# Reading a cytochrome c minibinder interface, one substitution at a time

The binder covered a patch of Nitrospinota cytochrome c made mostly of loops, with a small contribution from a helix. Nonpolar side chains lay there among arginines, other polar residues and accessible backbone.

Target sequence: MKVLLWTVMVSVFAFPGGETGSVSQSPELLRVASGICPQPRKTERAPSGYLRRNNPLPASPENIARGKQLYQKEAKPTACKMCHGVRGNGNGRLAQRLVPAPRNFTCKETMNPLSDGQLFWIIKNGSRGTGMPEHKSTLSDKDIWQIIYYLKSFIH

Starting minibinder, 67 residues: MKKEELKKFKPGEKLMNKDGNILYFFIQRGYYLFIYENSEPTDVYDPDGKLIKKKMTTKEVKKLLEQ

In silico complex, binder last:
């Protein structure tokens, strides 16, 4: 009885075919279920004056908390999470209808090449050819710098 | 919809249609997209402002944009 039930439960891993591994559909489903990483992207390079800017705000809990409020709720025209996701993985509610997919802020491969100034420029001006809108008329420079501190918290 | 009317929308803008559905406006690869918030479909117009399809499925939208 015990051995038979356990054997059936263990053998179930063979029933779906998923446990036997390399079913052709598995890699595509994993990309949809989790953020894309590595995430190849072409991003418009900021002008050199922006590219070299460092975040002028202190990396304080207050600035990070404000960045979180903007990201999750208050950013206009639409909160950042709607595309980038509550967890920053690029899988927000709208993400499946955007090409390229929203940047995965948890992915070191896509985030490490980006200076603070590059991030600032993209958030302020948007990214041409993508669904990333400009924010120059809806977010202050301080708001954008605060969001950038919060984005860095997704990298672990 | 006329191209002139499509140009009035701002990318990322939240909208409501006459049926009370929430939509988000985007321009992707020159196409005009109205993405439904709480359901799968997207209304899509071509670069000249001609309707391609109302309520295009997510799979169809990705195929169109990835060409």
């Amino acid at each position: 009885m015990k051995v038979l039930l356990w054997t059936v439960m263990v053998s179930v891993f063979a029933f779906p075919g998923g446990e036997t591994g390399s079913v052709s559909q598995s890699p595509e489903l994993l990309r949809v279920a989790s953020g894309i990483c590595p995430q190849p992207r072409k991003t418009e390079r900021a002008p050199s004056g922006y590219l070299r800017r460092n975040n002028p705000l202190p990396a304080s809990p207050e600035n990070i908390a404000r960045g979180k409020q903007l990201y999750q709720k208050e950013a206009k025209p639409t909160a950042c999470k709607m595309c980038h996701g509550v967890r920053g993985n690029g899988n927000g509610r709208l993400a499946q209808r955007l090409v390229p997919a929203p940047r995965n802020f948890t992915c070191k491969e896509t985030m490490n090449p980006l200076s603070d100034g590059q991030l600032f420029w993209i958030i302020k001006n948007g990214s041409r050819g993508t669904g990333m809108p400009e924010h120059k008329s809806t977010l202050s420079d301080k708001d954008i710098w605060q969001i950038i501190y919060y984005l860095k918290s997704f990298i672990h | 919809m006329k191209k002139e009317e499509l140009k009035k929308f701002k990318p990322g803008e939240k909208l409501m249609n006459k049926d009370g559905n929430i939509l988000y406006f985007f321009i992707q690869r020159g196409y005009y997209l109205f993405i439904y918030e709480n359901s799968e479909p997207t209304d899509v117009y071509d670069p000249d402002g001609k309707l391609i399809k109302k309520k295009m499925t997510t799979k169809e939208v990705k195929k169109l944009l990835e060409q």

Nothing here was measured; all structures and outcomes are computed predictions.

In the starting model, the binder's second strand laid Y24, F26 and Q28 across target T78, M82, L94, L98 and G131, and binder G12 made a backbone hydrogen bond to target T78. Strands 3 and 4 and their connecting loop gathered around target R97, while helix 2 covered target Q96, R97 and V99.

Each design was compared with its parent, the best design up to that point. Residues belong to the binder unless marked as the target's.

## Design 1: I35->L

When I35->L was introduced, the predicted verdict for binding was impairment. In strand 3, I35 had rested against target R97. Leucine keeps the size and hydrophobicity but moves the branch point outward. The variant could not be placed reliably on the target, so its contacts offered no explanation, and the starting design remained the parent.

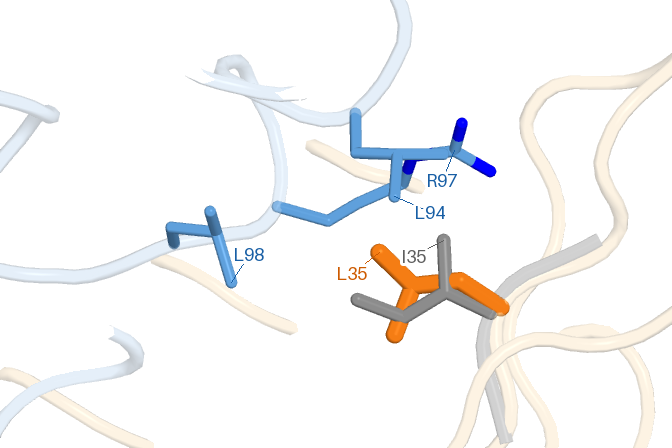
I35->L overlaid on the parent's pose, with the old side chain gray, the new one orange and target L94, R97 and L98 blue. Dashes in these pictures mark polar contacts in a single prediction; the discussion ignores those that don't recur across predictions.

## Design 2: T58->Q

Carrying T58->Q, the modeled complex appeared far less stable than the parent. T58, in helix 2, had sat against target Q96 and R97, and no dependable binding mode emerged with glutamine. A longer, more flexible side chain may have fitted poorly where compact threonine had been. The substitution was dropped.

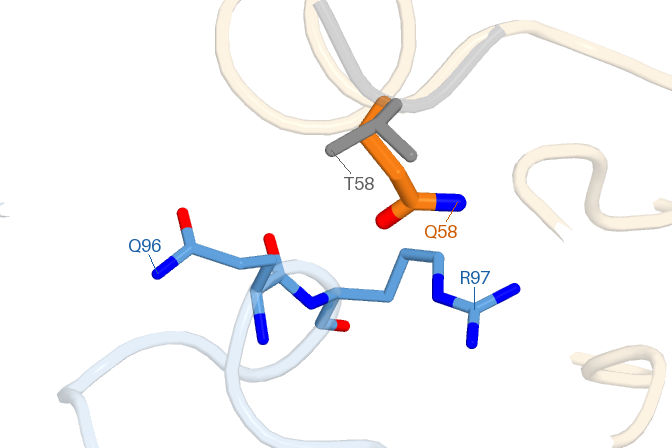
T58->Q overlaid on the parent's pose, beside target Q96 and R97.

## Design 3: E13->V and K62->S

This model combined E13->V with K62->S, and the pair appeared to impair binding. E13 in strand 1 had only grazed target P77, as K62 in helix 2 had grazed target Q96. Both substitutions removed a charge and shortened a side chain, but with the variant's placement uncertain, neither could be singled out. Neither was kept.

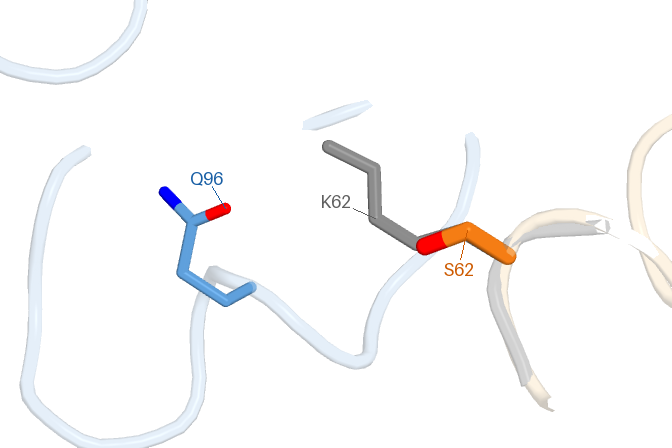
K62->S overlaid on the parent's pose, near target Q96.

## Design 4: I27->L

With I27->L in place, predicted binding was far weaker than for the parent. I27 had made only marginal contact with target T130, too little to explain the loss, and the variant found no convincing orientation. Beta-branched residues favor strands, so isoleucine may have steadied strand 2 between the contact residues F26 and Q28. I27 stayed.

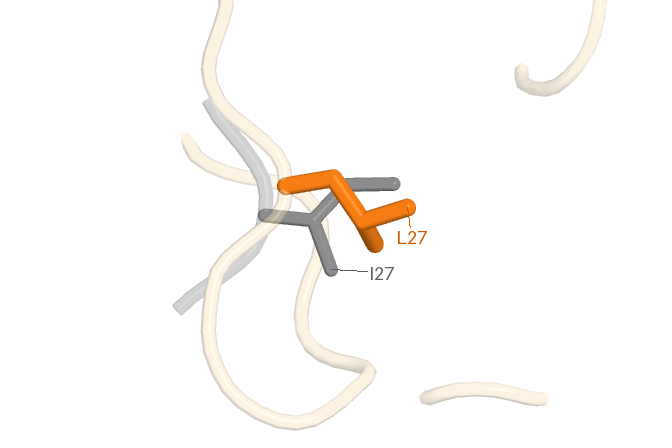
I27->L, with no target residue close enough to be drawn.

## Design 5: P41->G and E66->S

With P41->G and E66->S, the binder's predicted affinity fell. P41 in strand 4 had made a backbone hydrogen bond to target R97, and E66 in helix 2 had leaned on target V99. The new contacts were uncertain. Glycine might have loosened the backbone, or serine might have been too short to pack; the pair was discarded without separating these possibilities.

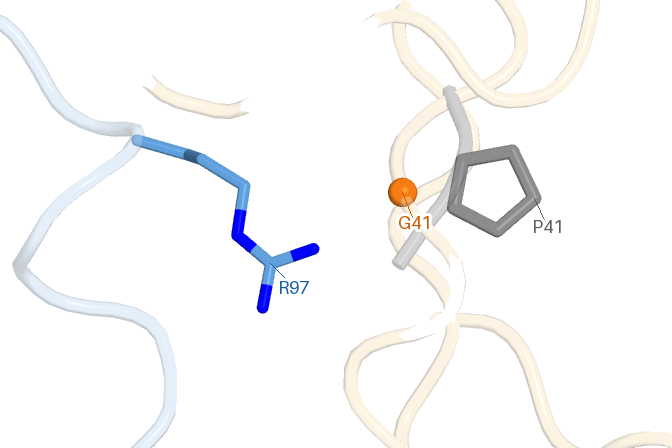
P41->G beside target R97.

## Design 6: Q28->L

Once Q28->L was introduced, the computed verdict was severe impairment. Q28, in strand 2, had packed against target L98 and G131 while hydrogen bonding to the backbone of target V99. The variant had no trustworthy placement. Leucine can pack but cannot replace an amide's hydrogen bond, which suggested that this polar contact mattered. Glutamine was retained.

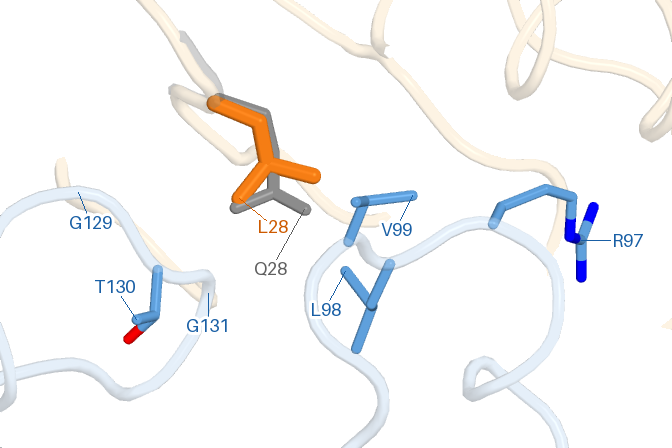
Q28->L overlaid on the parent's pose, among target R97 to V99 and G129 to G131.

## Design 7: I27->S and E66->V

Carrying I27->S and E66->V, the predicted complex appeared much less stable than the parent. I27 had brushed target T130 and E66 had met target V99, but neither replacement could be located confidently at the interface. The result fitted a structural role for I27, although valine, a poor helix former, could also have contributed. Both were rejected.

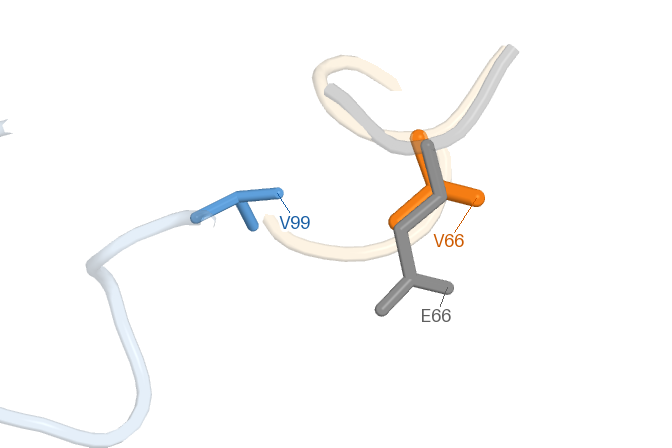
E66->V beside target V99.

## Design 8: T42->E

The substitution modeled here was T42->E, and it appeared to impair binding greatly. T42, in strand 4, had lain at the fringe of target R97. A carboxylate near arginine can form a salt bridge, but no reliable complex supported one. Losing a strand-favoring, beta-branched residue was one possible cost. The parent stood.

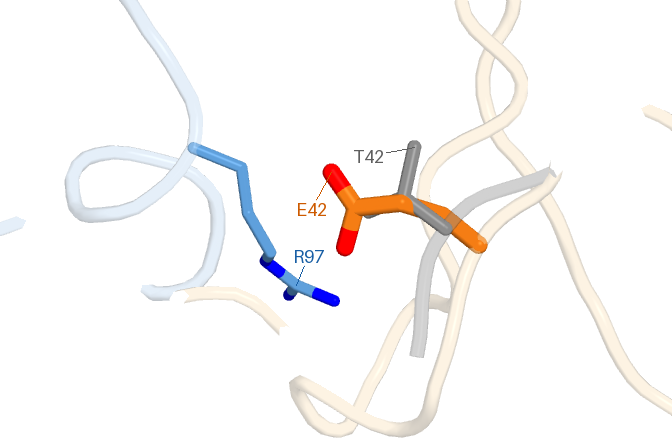
T42->E overlaid on the parent's pose, near target R97.

## Design 9: F9->Y and I35->L

With F9->Y and I35->L in place, predicted binding was stronger than for the parent. Where I35 had packed against target R97, L35 reached target L94 as well, extending the nonpolar contact. Position 9, in a loop, had no persistent target contact with either ring.

Since I35->L alone had been unfavorable, the tyrosine evidently changed how leucine was accommodated. Its hydroxyl may have acted within the binder, though the contacts did not show how. This design became the parent.

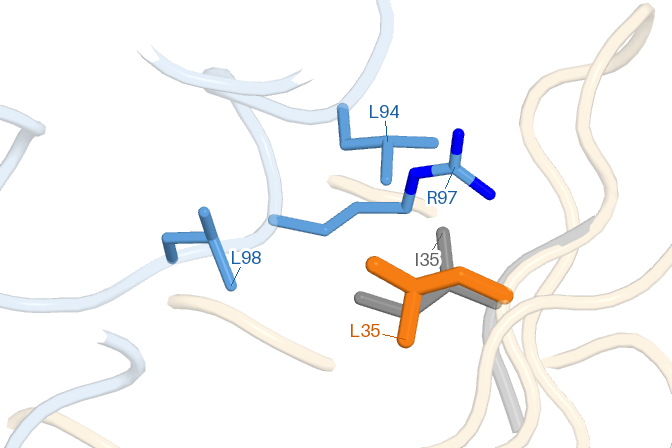
I35->L beside target L94, R97 and L98.

## Design 10: E40->S

With E40->S, the computed affinity rose. This strand 4 position made a backbone hydrogen bond to target R97 both before and after. Elsewhere, K62 gained a hydrogen bond to target Q96, while N38 lost one to target R93. The smaller, neutral side chain may have let the interface settle differently. S40 was carried forward.

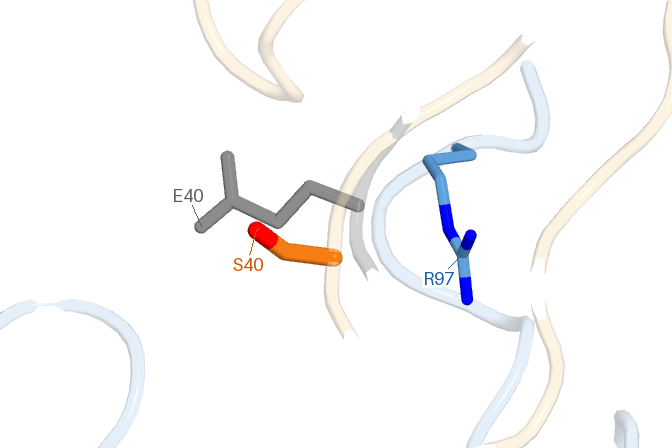
E40->S beside target R97.

## Design 11: T42->I

When T42->I was introduced, the predicted verdict was a large impairment. Threonine had only skimmed target R97, and the variant's position on the target was unresolved. Isoleucine is also beta-branched, so branching alone could not account for both this result and T42->E. Threonine's small size or its hydroxyl was a better common explanation, and T42 stayed.

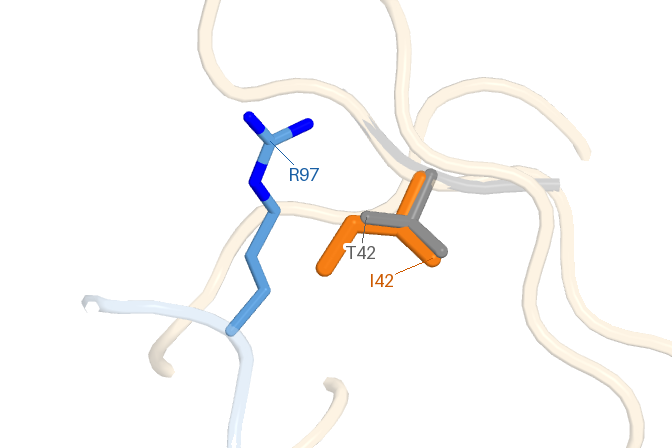
T42->I overlaid on the parent's pose, near target R97.

## Design 12: L35->I

Carrying the reversion L35->I, the modeled complex appeared far less stable than the parent. Isoleucine still lay against target R97 but lost the packing with target L94. This isolated position 35: alongside Y9 and S40, leucine was strongly preferred, probably because its shape bridged both target residues. The starting background had shown the opposite preference. L35 was kept.

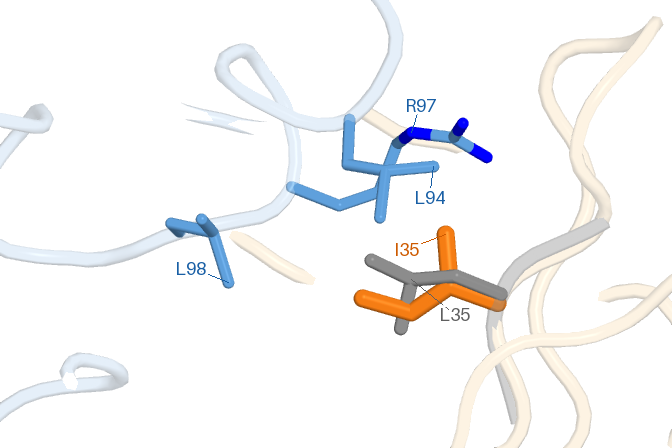
L35->I beside target L94, R97 and L98.

## Design 13: I22->E, F26->I and S40->T

Modeled together, I22->E, F26->I and S40->T appeared to leave binding about the same. Position 22, in strand 2, made no lasting target contact either way. The F26 ring had covered target L94, L98 and G131, whereas the smaller isoleucine only grazed the last two. T40 lost the backbone hydrogen bond to target R97, and K62 lost its bond to target Q96.

Meanwhile, R29 gained a backbone-to-backbone hydrogen bond with target G129, which may have offset those losses. The parent was not replaced.

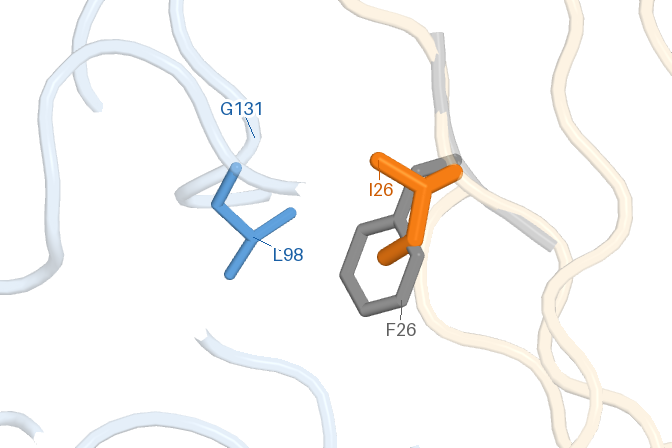
F26->I near target L98 and G131, with the parent overlaid on the new pose.

## Design 14: L33->Y, S40->E and P41->D

With L33->Y, S40->E and P41->D in place, binding was predicted to be much weaker than for the parent. All three sites had bordered target R97, L33 lightly from strand 3 and the others through backbone hydrogen bonds. No credible arrangement emerged for the variant. Restoring E40 undid an earlier gain, but the bulky tyrosine or the adjacent acid could also have hurt. None was kept.

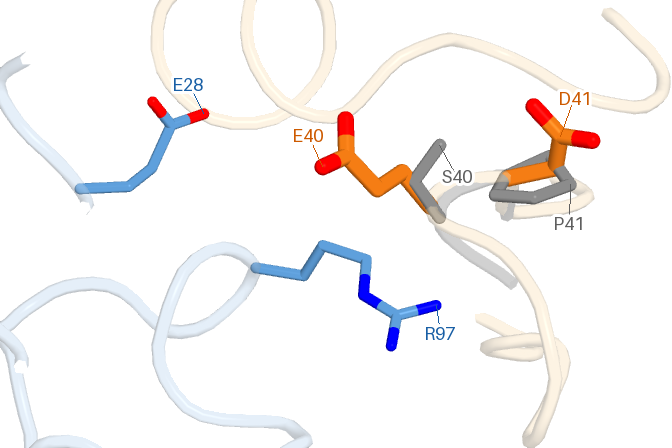
S40->E and P41->D overlaid on the parent's pose, with target E28 and R97.

## Design 15: F26->I, E37->K and S40->K

With F26->I, E37->K and S40->K, the expected affinity fell sharply. Loop residue E37 had packed against target M82 and made a backbone hydrogen bond to target R93; S40 had bonded to target R97, and F26 had covered the target's leucines. The new geometry was uncertain. Lysines near those arginines plausibly caused repulsion, though losing the ring could have added to the damage. The parent was retained.

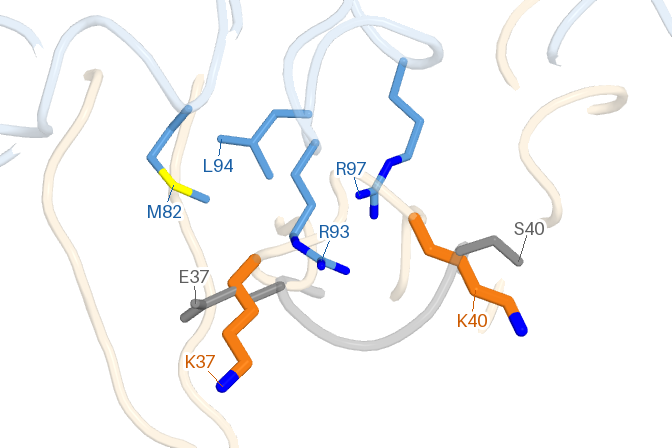
E37->K and S40->K overlaid on the parent's pose, with target M82, R93, L94 and R97.

## Design 16: P41->S

When P41->S was introduced, the predicted verdict was improvement. Serine preserved this position's backbone hydrogen bond to target R97, while neighboring S40 lost its own, so the contacts did not explain the gain. Removing proline's ring may have relaxed strand 4 without making it as flexible as glycine would. This design became the parent.

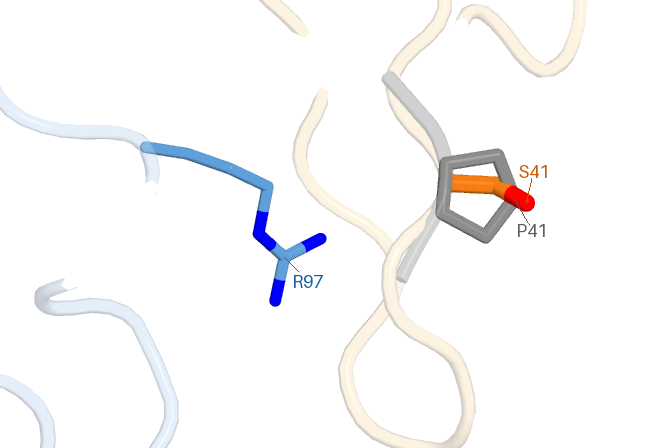
P41->S beside target R97.

## Design 17: M16->E, N38->D and S39->D

Carrying M16->E, N38->D and S39->D, the computed complex appeared more stable than the parent. In the loop, N38's glancing contact with target R93 became a backbone hydrogen bond from D38. D39 gave up the backbone bond that S39 had made to target R97, while S40 regained its own. Position 16, in strand 1, had no consistent target contact before or after.

Extra negative charge may have complemented the target's arginines, although no single substitution could take the credit. All three were carried forward.

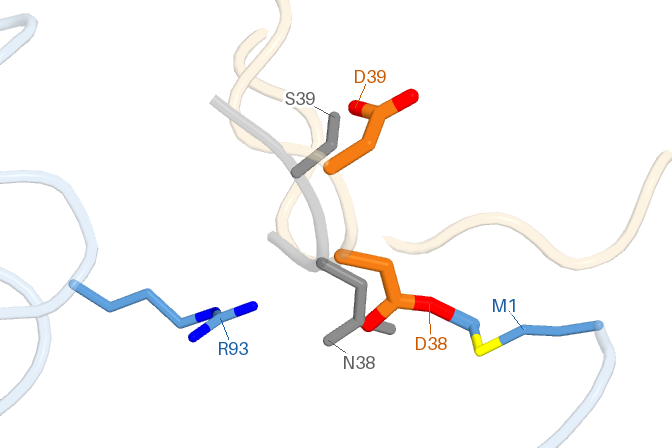
N38->D and S39->D with target M1 and R93.

## Design 18: L65->Y

What was modeled here was L65->Y, and it appeared to impair binding severely. In helix 2, L65 had rested on target V99. Tyrosine kept that contact, packed against target R97 and hydrogen bonded to its backbone. However, D38 and S40 lost their backbone bonds to target R93 and R97, respectively, and E66 lost its packing with target V99. The larger ring probably won its local contacts by displacing other parts of the interface. L65 stayed.

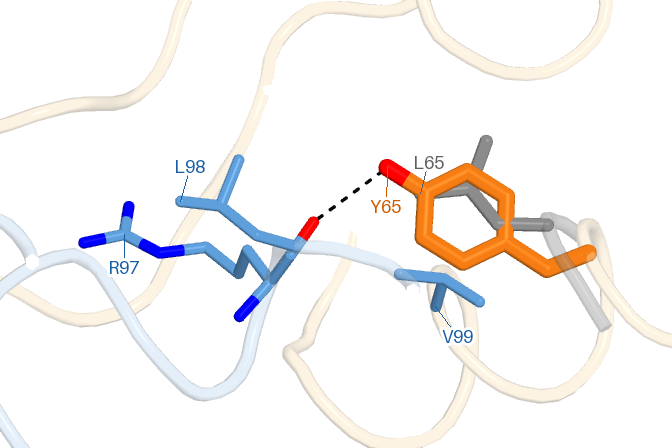
L65->Y beside target R97, L98 and V99.

## The best design

Design 17 was the best overall, with a confidently modeled interface and far better predicted binding than the start. It carried F9->Y, M16->E, I35->L, N38->D, S39->D, E40->S and P41->S.

Final sequence: MKKEELKKYKPGEKLENKDGNILYFFIQRGYYLFLYEDDSSTDVYDPDGKLIKKKMTTKEVKKLLEQ

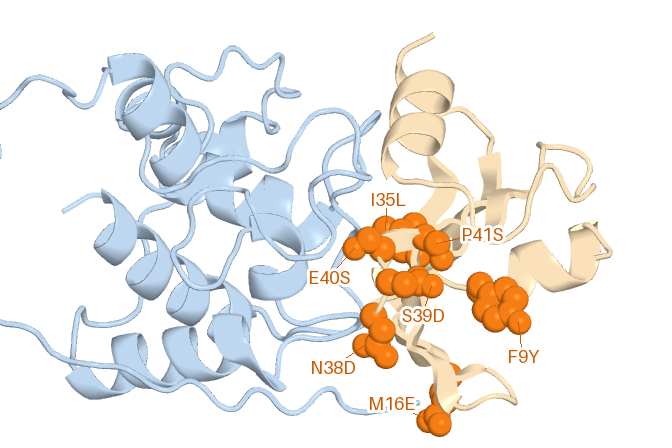
The final complex, with the target pale blue, the binder pale orange and side chains that differ from the start as orange spheres.

## What this target wants from a binder

The predictions favored a binder built around target R97. Y36, S40 and S41 held it through backbone hydrogen bonds, while L35, T58 and V61 packed against it. Small serines suited positions 40 and 41, and compact threonine suited 58. Leucine at 35 also reached target L94, but was favored only in designs containing Y9. Beside target R93, the models favored an acidic loop, with E37 and D38 making backbone bonds.

The aromatic Y24 and F26 covered the nonpolar surface around target M82, L94 and L98, although Y24 was never varied and F26 proved replaceable in one combination. Position 28 favored an amide able to bond to the target's backbone, and position 65 favored leucine over a larger ring against target V99.

The predictions argued against replacing I27 or T42, despite their slight contacts, and against enlarging T58 or L65. More tentatively, since the evidence came from combined substitutions, they disfavored glycine at 41 and lysines near the target's arginines.